Side-chain changes in a nanobody against the molybdopterin converting factor small subunit

The target was the molybdopterin converting factor small subunit from Bacillota.

Target sequence: MIEVRLFATFREGREKVQFLDPKTYKNAYEVLDYLQIPYEDVAIYLINGRHAKLDDYIKEGDILAIFPPVGGG

Starting nanobody, numbered sequentially along the chain: EVQLVESGGGLVQPGGSLRLSCAASGFTGIPILTAWYRQAPGKGRELVAGIVYGGEIIYADSVKGRFTISRDNAKNTLYLQMNSLRPEDTAVYYCAAFVNNPRRGGSQIPYWGQGTLVTVSS

This is the structural model for those sequences.
């Protein structure tokens, strides 16, 4: 299982932590498709605390952190 | 203009403590993430601790219970209190802030400090 941590507005209508099977979801694009998050809405993406590309492969035990842009202020 | 200036690094024995400071200026908005990162020799830069937009605090698993991030809003200063230091904590520590990219709604502009060296050795 991988752990997907969602922040800020990505939590609206979603659990803030998702557990997904890396055999089913190979990279962030597939995770974002599942979550119905547009790819353009991802401002910061981390795998295990390190900046990653959306097409980087995900492996068992990975912790993903996904952050949107912040709202107007 | 955004500036981040770190201080407080140094040489310390295992089990010791250090307090890092990051003086911030020039921000015109609230960052998505304000954080400490570190880079050990031969390794990539990794998140140590951060304050997320809205106030949530996150830590790398390797530092939980030993490091404390805090912010003094009156001084625009981010702190990292590092206790129970271990040799594997040896790294250059960077202050970072990530703000919305005004030209792309789904991306960010990273601002990095110059880094401060922390060496944990007998």
């Amino acid at each position: 299982m991988i752990e997907v941590r969602l922040f800020a507005t990505f939590r609206e209508g979603r659990e803030k932590v998702q557990f997904l099977d890396p055999k089913t979801y190979k990279n962030a694009y597939e995770v974002l498709d599942y979550l119905q998050i547009p790819y353009e809405d991802v401002a910061i993406y981390l795998i295990n605390g390190r900046h990653a590309k959306l097409d980087d492969y995900i492996k068992e035990g990975d912790i993903l952190a996904i952050f949107p842009p912040v709202g107007g202020g | 203009e955004v500036q981040l200036v770190e201080s407080g690094g140094g040489l310390v024995q295992p089990g010791g403590s250090l307090r890092l400071s990051c003086a911030a200026s020039g921000f015109t908005g609230i960052p998505i993430l304000t954080a400490w990162y570190r880079q050990a020799p031969g390794k990539g830069r990794e998140l140590v601790a951060g304050i997320v937009y809205g106030g949530e605090i996150i830590y790398a698993d390797s530092v939980k219970g030993r490091f404390t991030i805090s912010r003094d809003n009156a001084k625009n200063t981010l702190y990292l209190q590092m206790n129970s230091l271990r040799p594997e904590d040896t790294a250059v520590y960077y202050c970072a802030a990530f703000v919305n990219n005004p030209r792309r709604g789904g991306s960010q502009i990273p601002y990095w400090g110059q880094g401060t060296l922390v060496t944990v050795s007998s």

None of these binders was made or tested, so every structure and binding effect described here is a computed prediction.

1. I58F was predicted to weaken binding relative to the starting design, our first running best. The binder's Ile58, in CDR2, had rested against Phe7 on a strand of the target. With phenylalanine there, the candidate could not be placed on the target reliably. Both side chains are hydrophobic, so the likely difficulty was the size and shape of the ring.

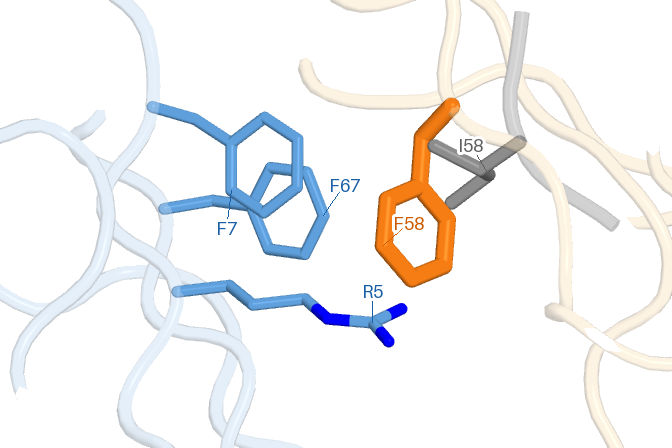
I58F beside the target's Arg5, Phe7 and Phe67, with the old side chain in gray, the new one in orange and target residues in blue. Dashes in these pictures mark polar contacts in a single prediction; the text follows the consensus of the predictions, so the two can differ.

2. The binder with E56S underperformed the running best in the prediction. Glu56 in CDR2 had touched the target's Phe7 and formed a salt bridge with its helical Arg11. The serine candidate had no dependable binding pose. Serine is short and uncharged, which suggested that the reach and negative charge of glutamate mattered here.

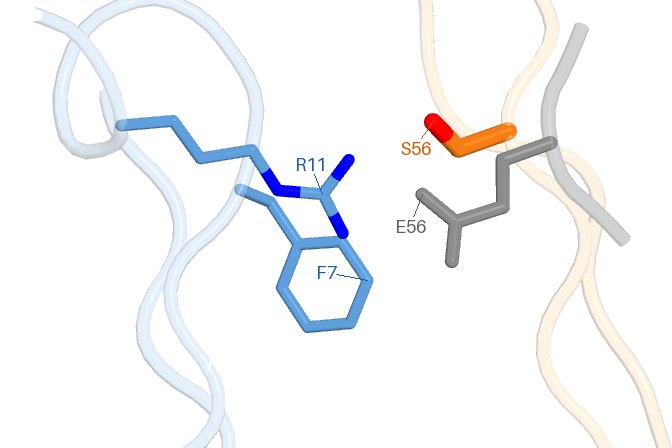
E56S with Phe7 and Arg11 of the target.

3. When introduced into this binder, G106F had essentially no predicted effect on binding. Gly106 in CDR3 had made backbone-to-backbone hydrogen bonds with the target's Glu40 and Ala43; phenylalanine instead lay against target Val42 and Ala43. Other contacts shifted too: the binder's Tyr37, for example, left target His51 for the backbone of target Gly49. Gains and losses apparently cancelled, and glycine stayed.

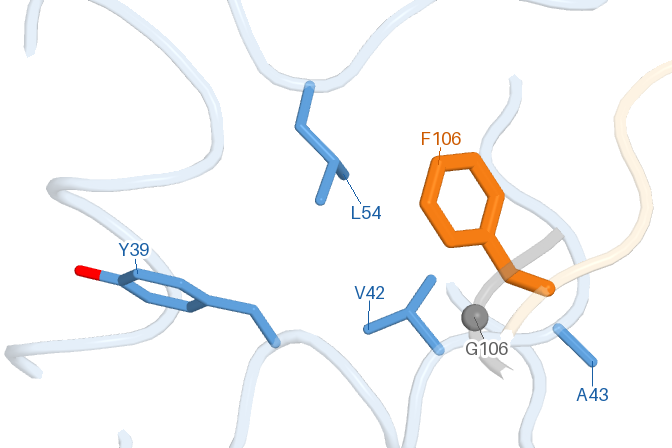
G106F with the target's Tyr39, Val42, Ala43 and Leu54, the old binder laid onto the new pose.

4. V52I weakened predicted binding. Val52 in CDR2 had sat against two aromatic residues on the target's strands, Phe7 and Phe67. With isoleucine, the arrangement of the complex became uncertain. The change added only one carbon, so the space beside those rings may already have been filled.

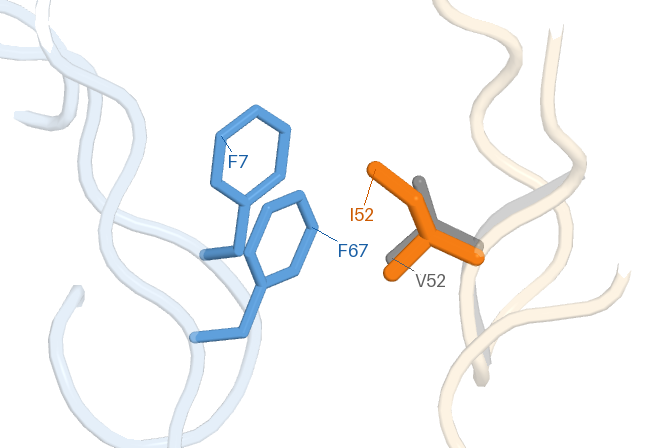
V52I next to the target's Phe7 and Phe67.

5. The binder with Q108Y was predicted to outbind the running best. Gln108 in CDR3 had packed against the target's Ala43 and Ile44. Tyrosine kept both contacts and added a hydrogen bond to target His51, although the binder's Gly106 lost its backbone bond to Ala43. A broad ring plausibly covered this largely nonpolar patch better than a flexible amide side chain. Q108Y was carried forward.

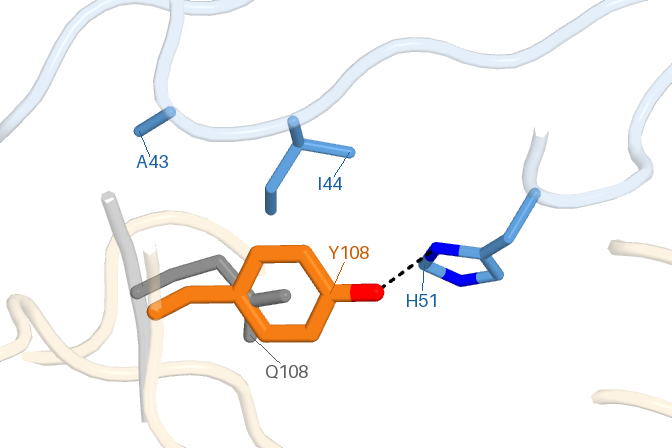
Q108Y with Ala43, Ile44 and His51 of the target.

6. Introduced into this binder, N100Y severely impaired predicted binding. Asn100 in CDR3 had nestled against the target's loop residues Pro69 and Val70 and hydrogen-bonded to the backbone of Val70. No convincing complex emerged with tyrosine. Its ring was probably too large for the site, and its hydroxyl too far out to replace the amide.

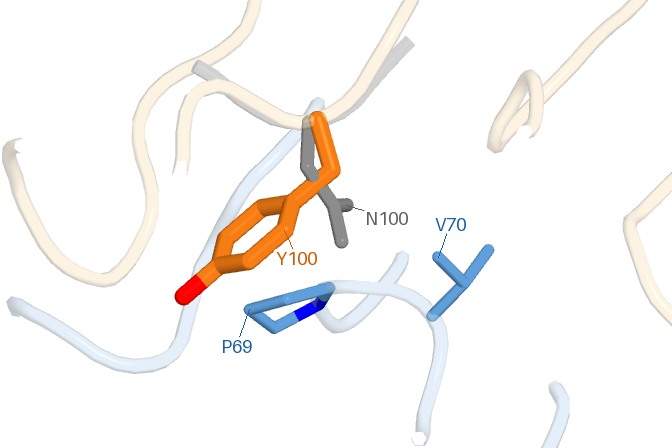
N100Y beside the target's Pro69 and Val70.

7. N100Q weakened binding in the prediction. Glutamine retained the asparagine's contacts with target Pro69 and Val70, including the backbone hydrogen bond, and the binder's Ile30 gained a contact with Val70. The contacts therefore did not explain the decline. One possibility was that the longer, more flexible side chain paid more to make the same interactions.

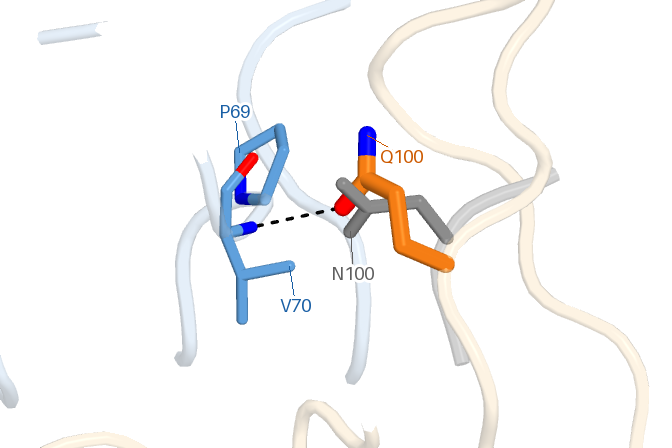
N100Q with Pro69 and Val70 of the target.

8. The binder with N100F was predicted to fall far short of the running best. Where Asn100 had fitted against target Pro69 and Val70, phenylalanine left the candidate without a well-defined pose. Its side chain cannot hydrogen-bond to the backbone, and together with the tyrosine and glutamine results, this pointed to a site suited to a short polar group.

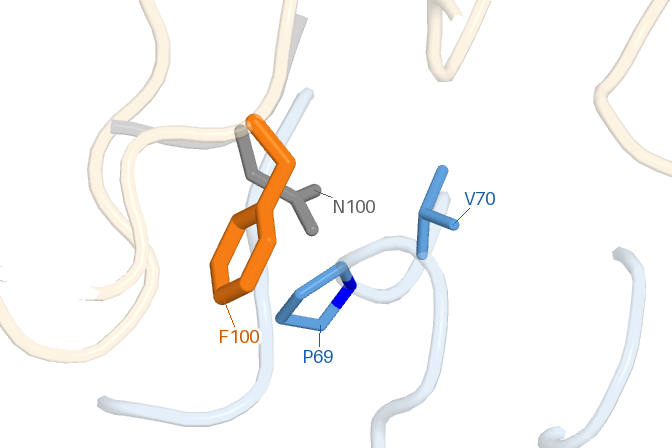
N100F next to the target's Pro69 and Val70.

9. When introduced into this binder, G105R improved predicted binding to the target. Gly105 in CDR3 had only grazed target Glu40. Arginine lay along the target's Glu40 and Pro69, formed a salt bridge with its Asp41 and hydrogen-bonded to the backbone of its Gly72. A long, positive side chain appeared to complement this acidic stretch of helix. G105R joined Q108Y in the running best.

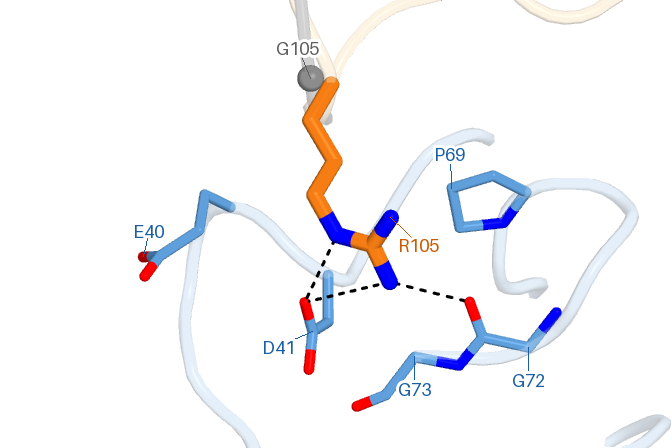
G105R among the target's Glu40, Asp41, Pro69, Gly72 and Gly73.

10. G106I greatly weakened predicted binding. The binder's Gly106 had held a backbone hydrogen bond to target Glu40; isoleucine lost it and merely brushed target Glu40 and Val42. Bulk alone was an unlikely cause, since phenylalanine had been tolerated in the starting design. Isoleucine branches close to the backbone and may have distorted the loop, which now also carried Arg105 and Tyr108.

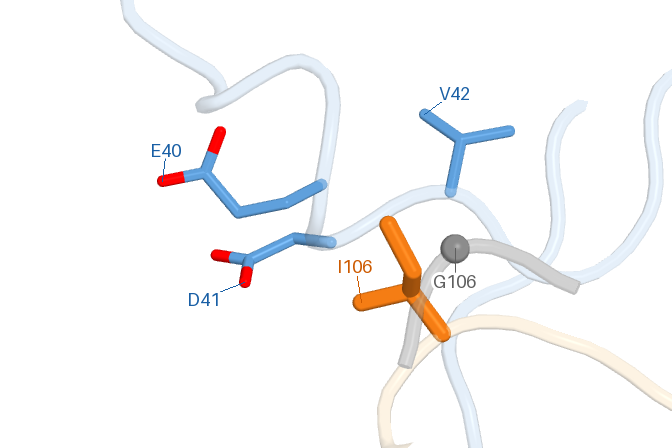
G106I with Glu40, Asp41 and Val42 of the target.

11. The binder with Y108D underperformed the running best by a wide predicted margin. Its Tyr108 had covered target Ile44 and hydrogen-bonded to target His51, whereas aspartate made no consistent contact. The binder's Tyr37 also lost His51, and its Ile32 lost target Pro69, despite some new contacts elsewhere. A short, charged side chain was presumably a poor partner for the nonpolar Ile44.

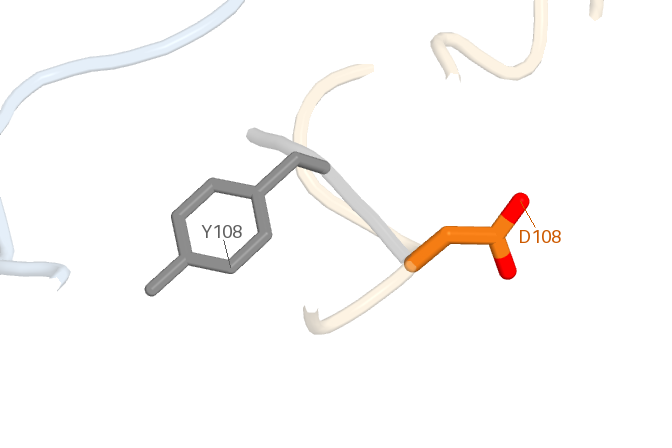
Y108D with the old binder laid onto the new pose and no target residue near enough to be drawn.

12. Placed in this binder, R105T sharply impaired predicted binding. Arginine had engaged the target's Glu40, Asp41, Pro69 and Gly72, while threonine hardly reached Glu40. Threonine has neither the length nor the charge for the salt bridge to Asp41, which supported the idea that this position needed to reach out to the acidic helix.

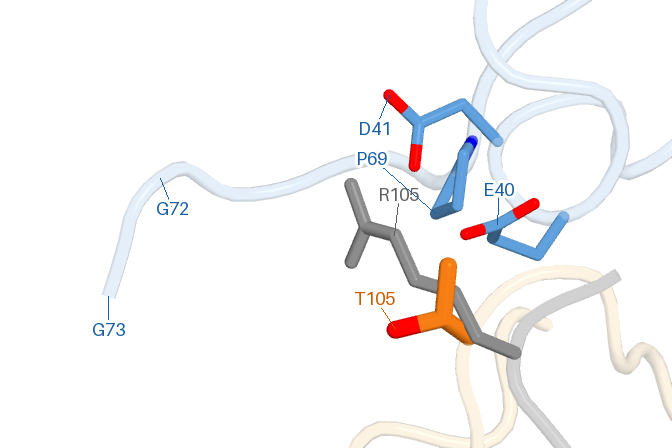
R105T among the target's Glu40, Asp41, Pro69, Gly72 and Gly73.

13. Y108F left predicted binding about the same. Phenylalanine gave up the tyrosine's hydrogen bond to target His51, but it packed against that histidine and still covered target Ile44. Set beside glutamine and aspartate, this suggested that the aromatic ring supplied most of the benefit and the hydroxyl was dispensable. The running best kept Tyr108.

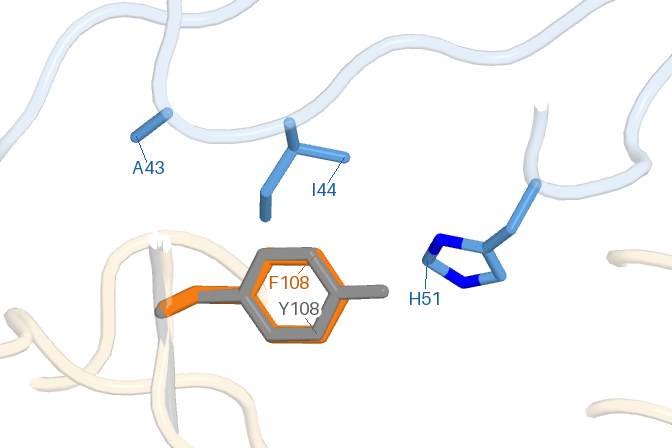
Y108F with Ala43, Ile44 and His51 of the target.

14. The binder with I32V was predicted to bind far more weakly than the running best. Ile32 in CDR1 had spanned the target's strand residue Ile44 and its loop residues Pro69 and Val70. With valine, no reliable placement was found. Losing a single carbon may have left the side chain too short to join those hydrophobic surfaces.

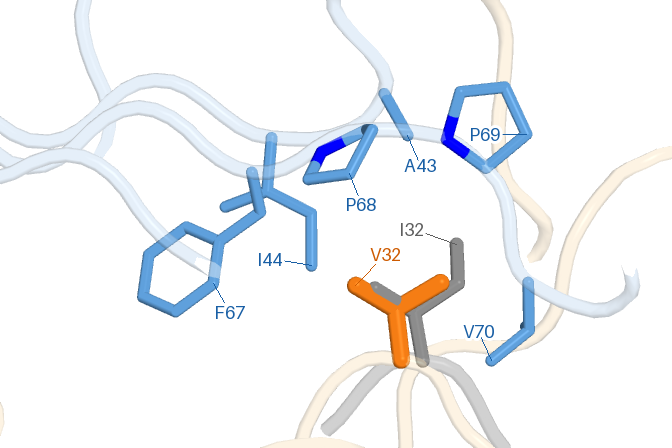
I32V amid the target's Ala43, Ile44, Phe67, Pro68, Pro69 and Val70.

15. When introduced into the binder that now carried Arg105, N100F again impaired predicted binding severely. Asn100 had still been touching target Pro69 and Val70 and bonding to the Val70 backbone, and the phenylalanine candidate again lacked a trustworthy pose. The arginine's added contacts apparently could not make up for replacing that small amide.

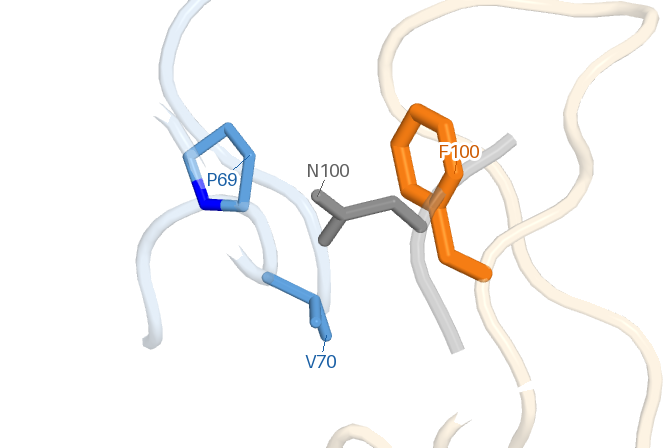
N100F shown with the target's Pro69 and Val70.

16. G54N greatly improved predicted binding. Gly54 in CDR2 had made no lasting contact, whereas asparagine rested on target Ala8. The binder's neighboring Tyr53 also gained contacts with target Ala8 and Pro69 and a hydrogen bond to the Pro69 backbone, while its Glu56 lost touch with target Phe7. Part of the benefit may thus have come from reseating the CDR2 loop. G54N was carried forward.

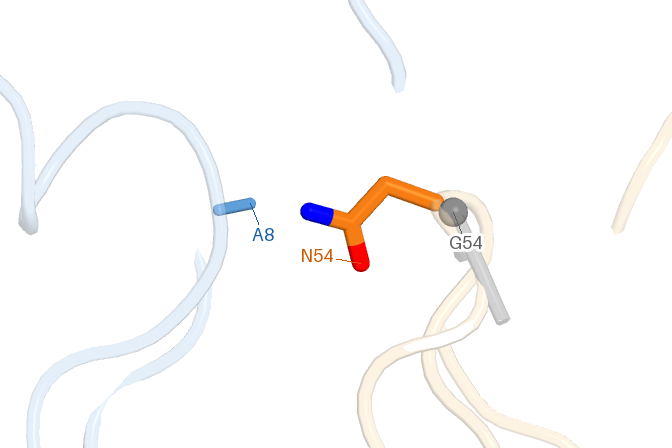
G54N beside Ala8 of the target.

17. The binder with G106W underperformed the running best in the prediction. Tryptophan leaned on target Glu40 but lost the glycine's backbone hydrogen bond to it, and the binder's Arg105 no longer packed there. As with isoleucine, a side chain here may have disturbed the loop around Arg105, a residue absent when phenylalanine was tolerated.

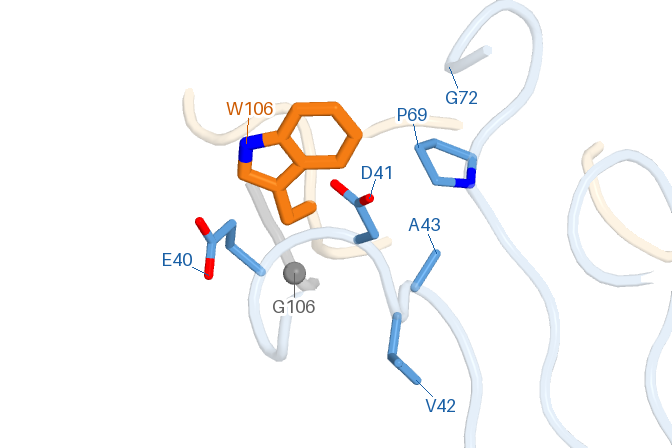
G106W with the target's Glu40, Asp41, Val42, Ala43, Pro69 and Gly72.

18. Introduced into this binder, Y53L greatly impaired predicted binding to the target. Tyr53 in CDR2 had lain across the target's Ala8, Pro69 and Val70 and hydrogen-bonded to the Pro69 backbone. The leucine candidate could not be positioned with any certainty. It lacked both the flat ring and the hydroxyl, and this change alone could not show which mattered more.

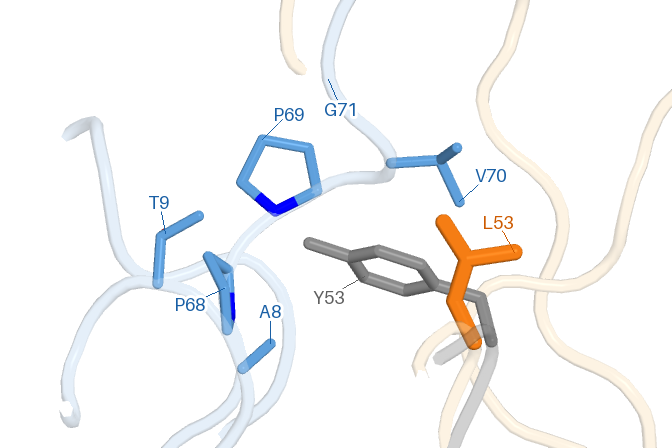
Y53L laid onto the earlier design's pose, with the target's Ala8, Thr9, Pro68, Pro69, Val70 and Gly71.

The best design overall carried G54N+G105R+Q108Y. It was predicted to bind far better than the starting nanobody, and its interface was modelled with confidence.

Final sequence: EVQLVESGGGLVQPGGSLRLSCAASGFTGIPILTAWYRQAPGKGRELVAGIVYNGEIIYADSVKGRFTISRDNAKNTLYLQMNSLRPEDTAVYYCAAFVNNPRRRGSYIPYWGQGTLVTVSS

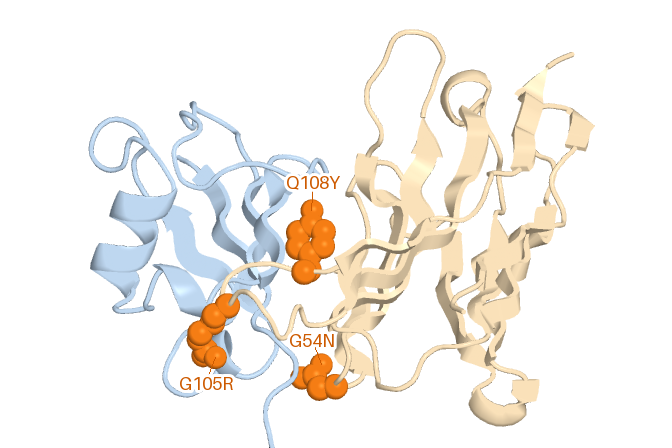
The whole final complex, with the target in pale blue, the binder in pale orange and the side chains that differ from the start as orange spheres.

So what did this target want from a binder? The predictions favored closely fitted hydrophobic side chains over its strands and adjoining loops. The binder's Ile32 spanned target Ile44, Pro69 and Val70, while its Val52 and Ile58 met target Phe7 and Phe67. Binder position 108 did best with an aromatic ring, tyrosine or phenylalanine, against target Ile44 and His51. Beside target Ala8, the predictions preferred tyrosine at binder position 53 and asparagine at 54.

Around that core, they favored long, charged side chains opposite the target's helices, with binder Glu56 facing Arg11 and binder Arg105 facing Asp41. They also favored small residues that bonded to the target's backbone: binder Asn100 at Val70 and binder Gly106 at Glu40. The framework contributed too, with Tyr37, Leu47 and Asp61 meeting the target's His51, Gly49 and Arg5 respectively, although those positions were never varied.

The predictions argued against larger side chains at binder positions 52, 58 and 100, against shorter ones at 32, 56 and 105, and against giving up the rings at 53 and 108. Once Arg105 and Tyr108 were in place, they also argued against replacing Gly106. Even conservative changes called for care, because at positions 32, 52 and 100 a difference of one carbon was enough to weaken predicted binding.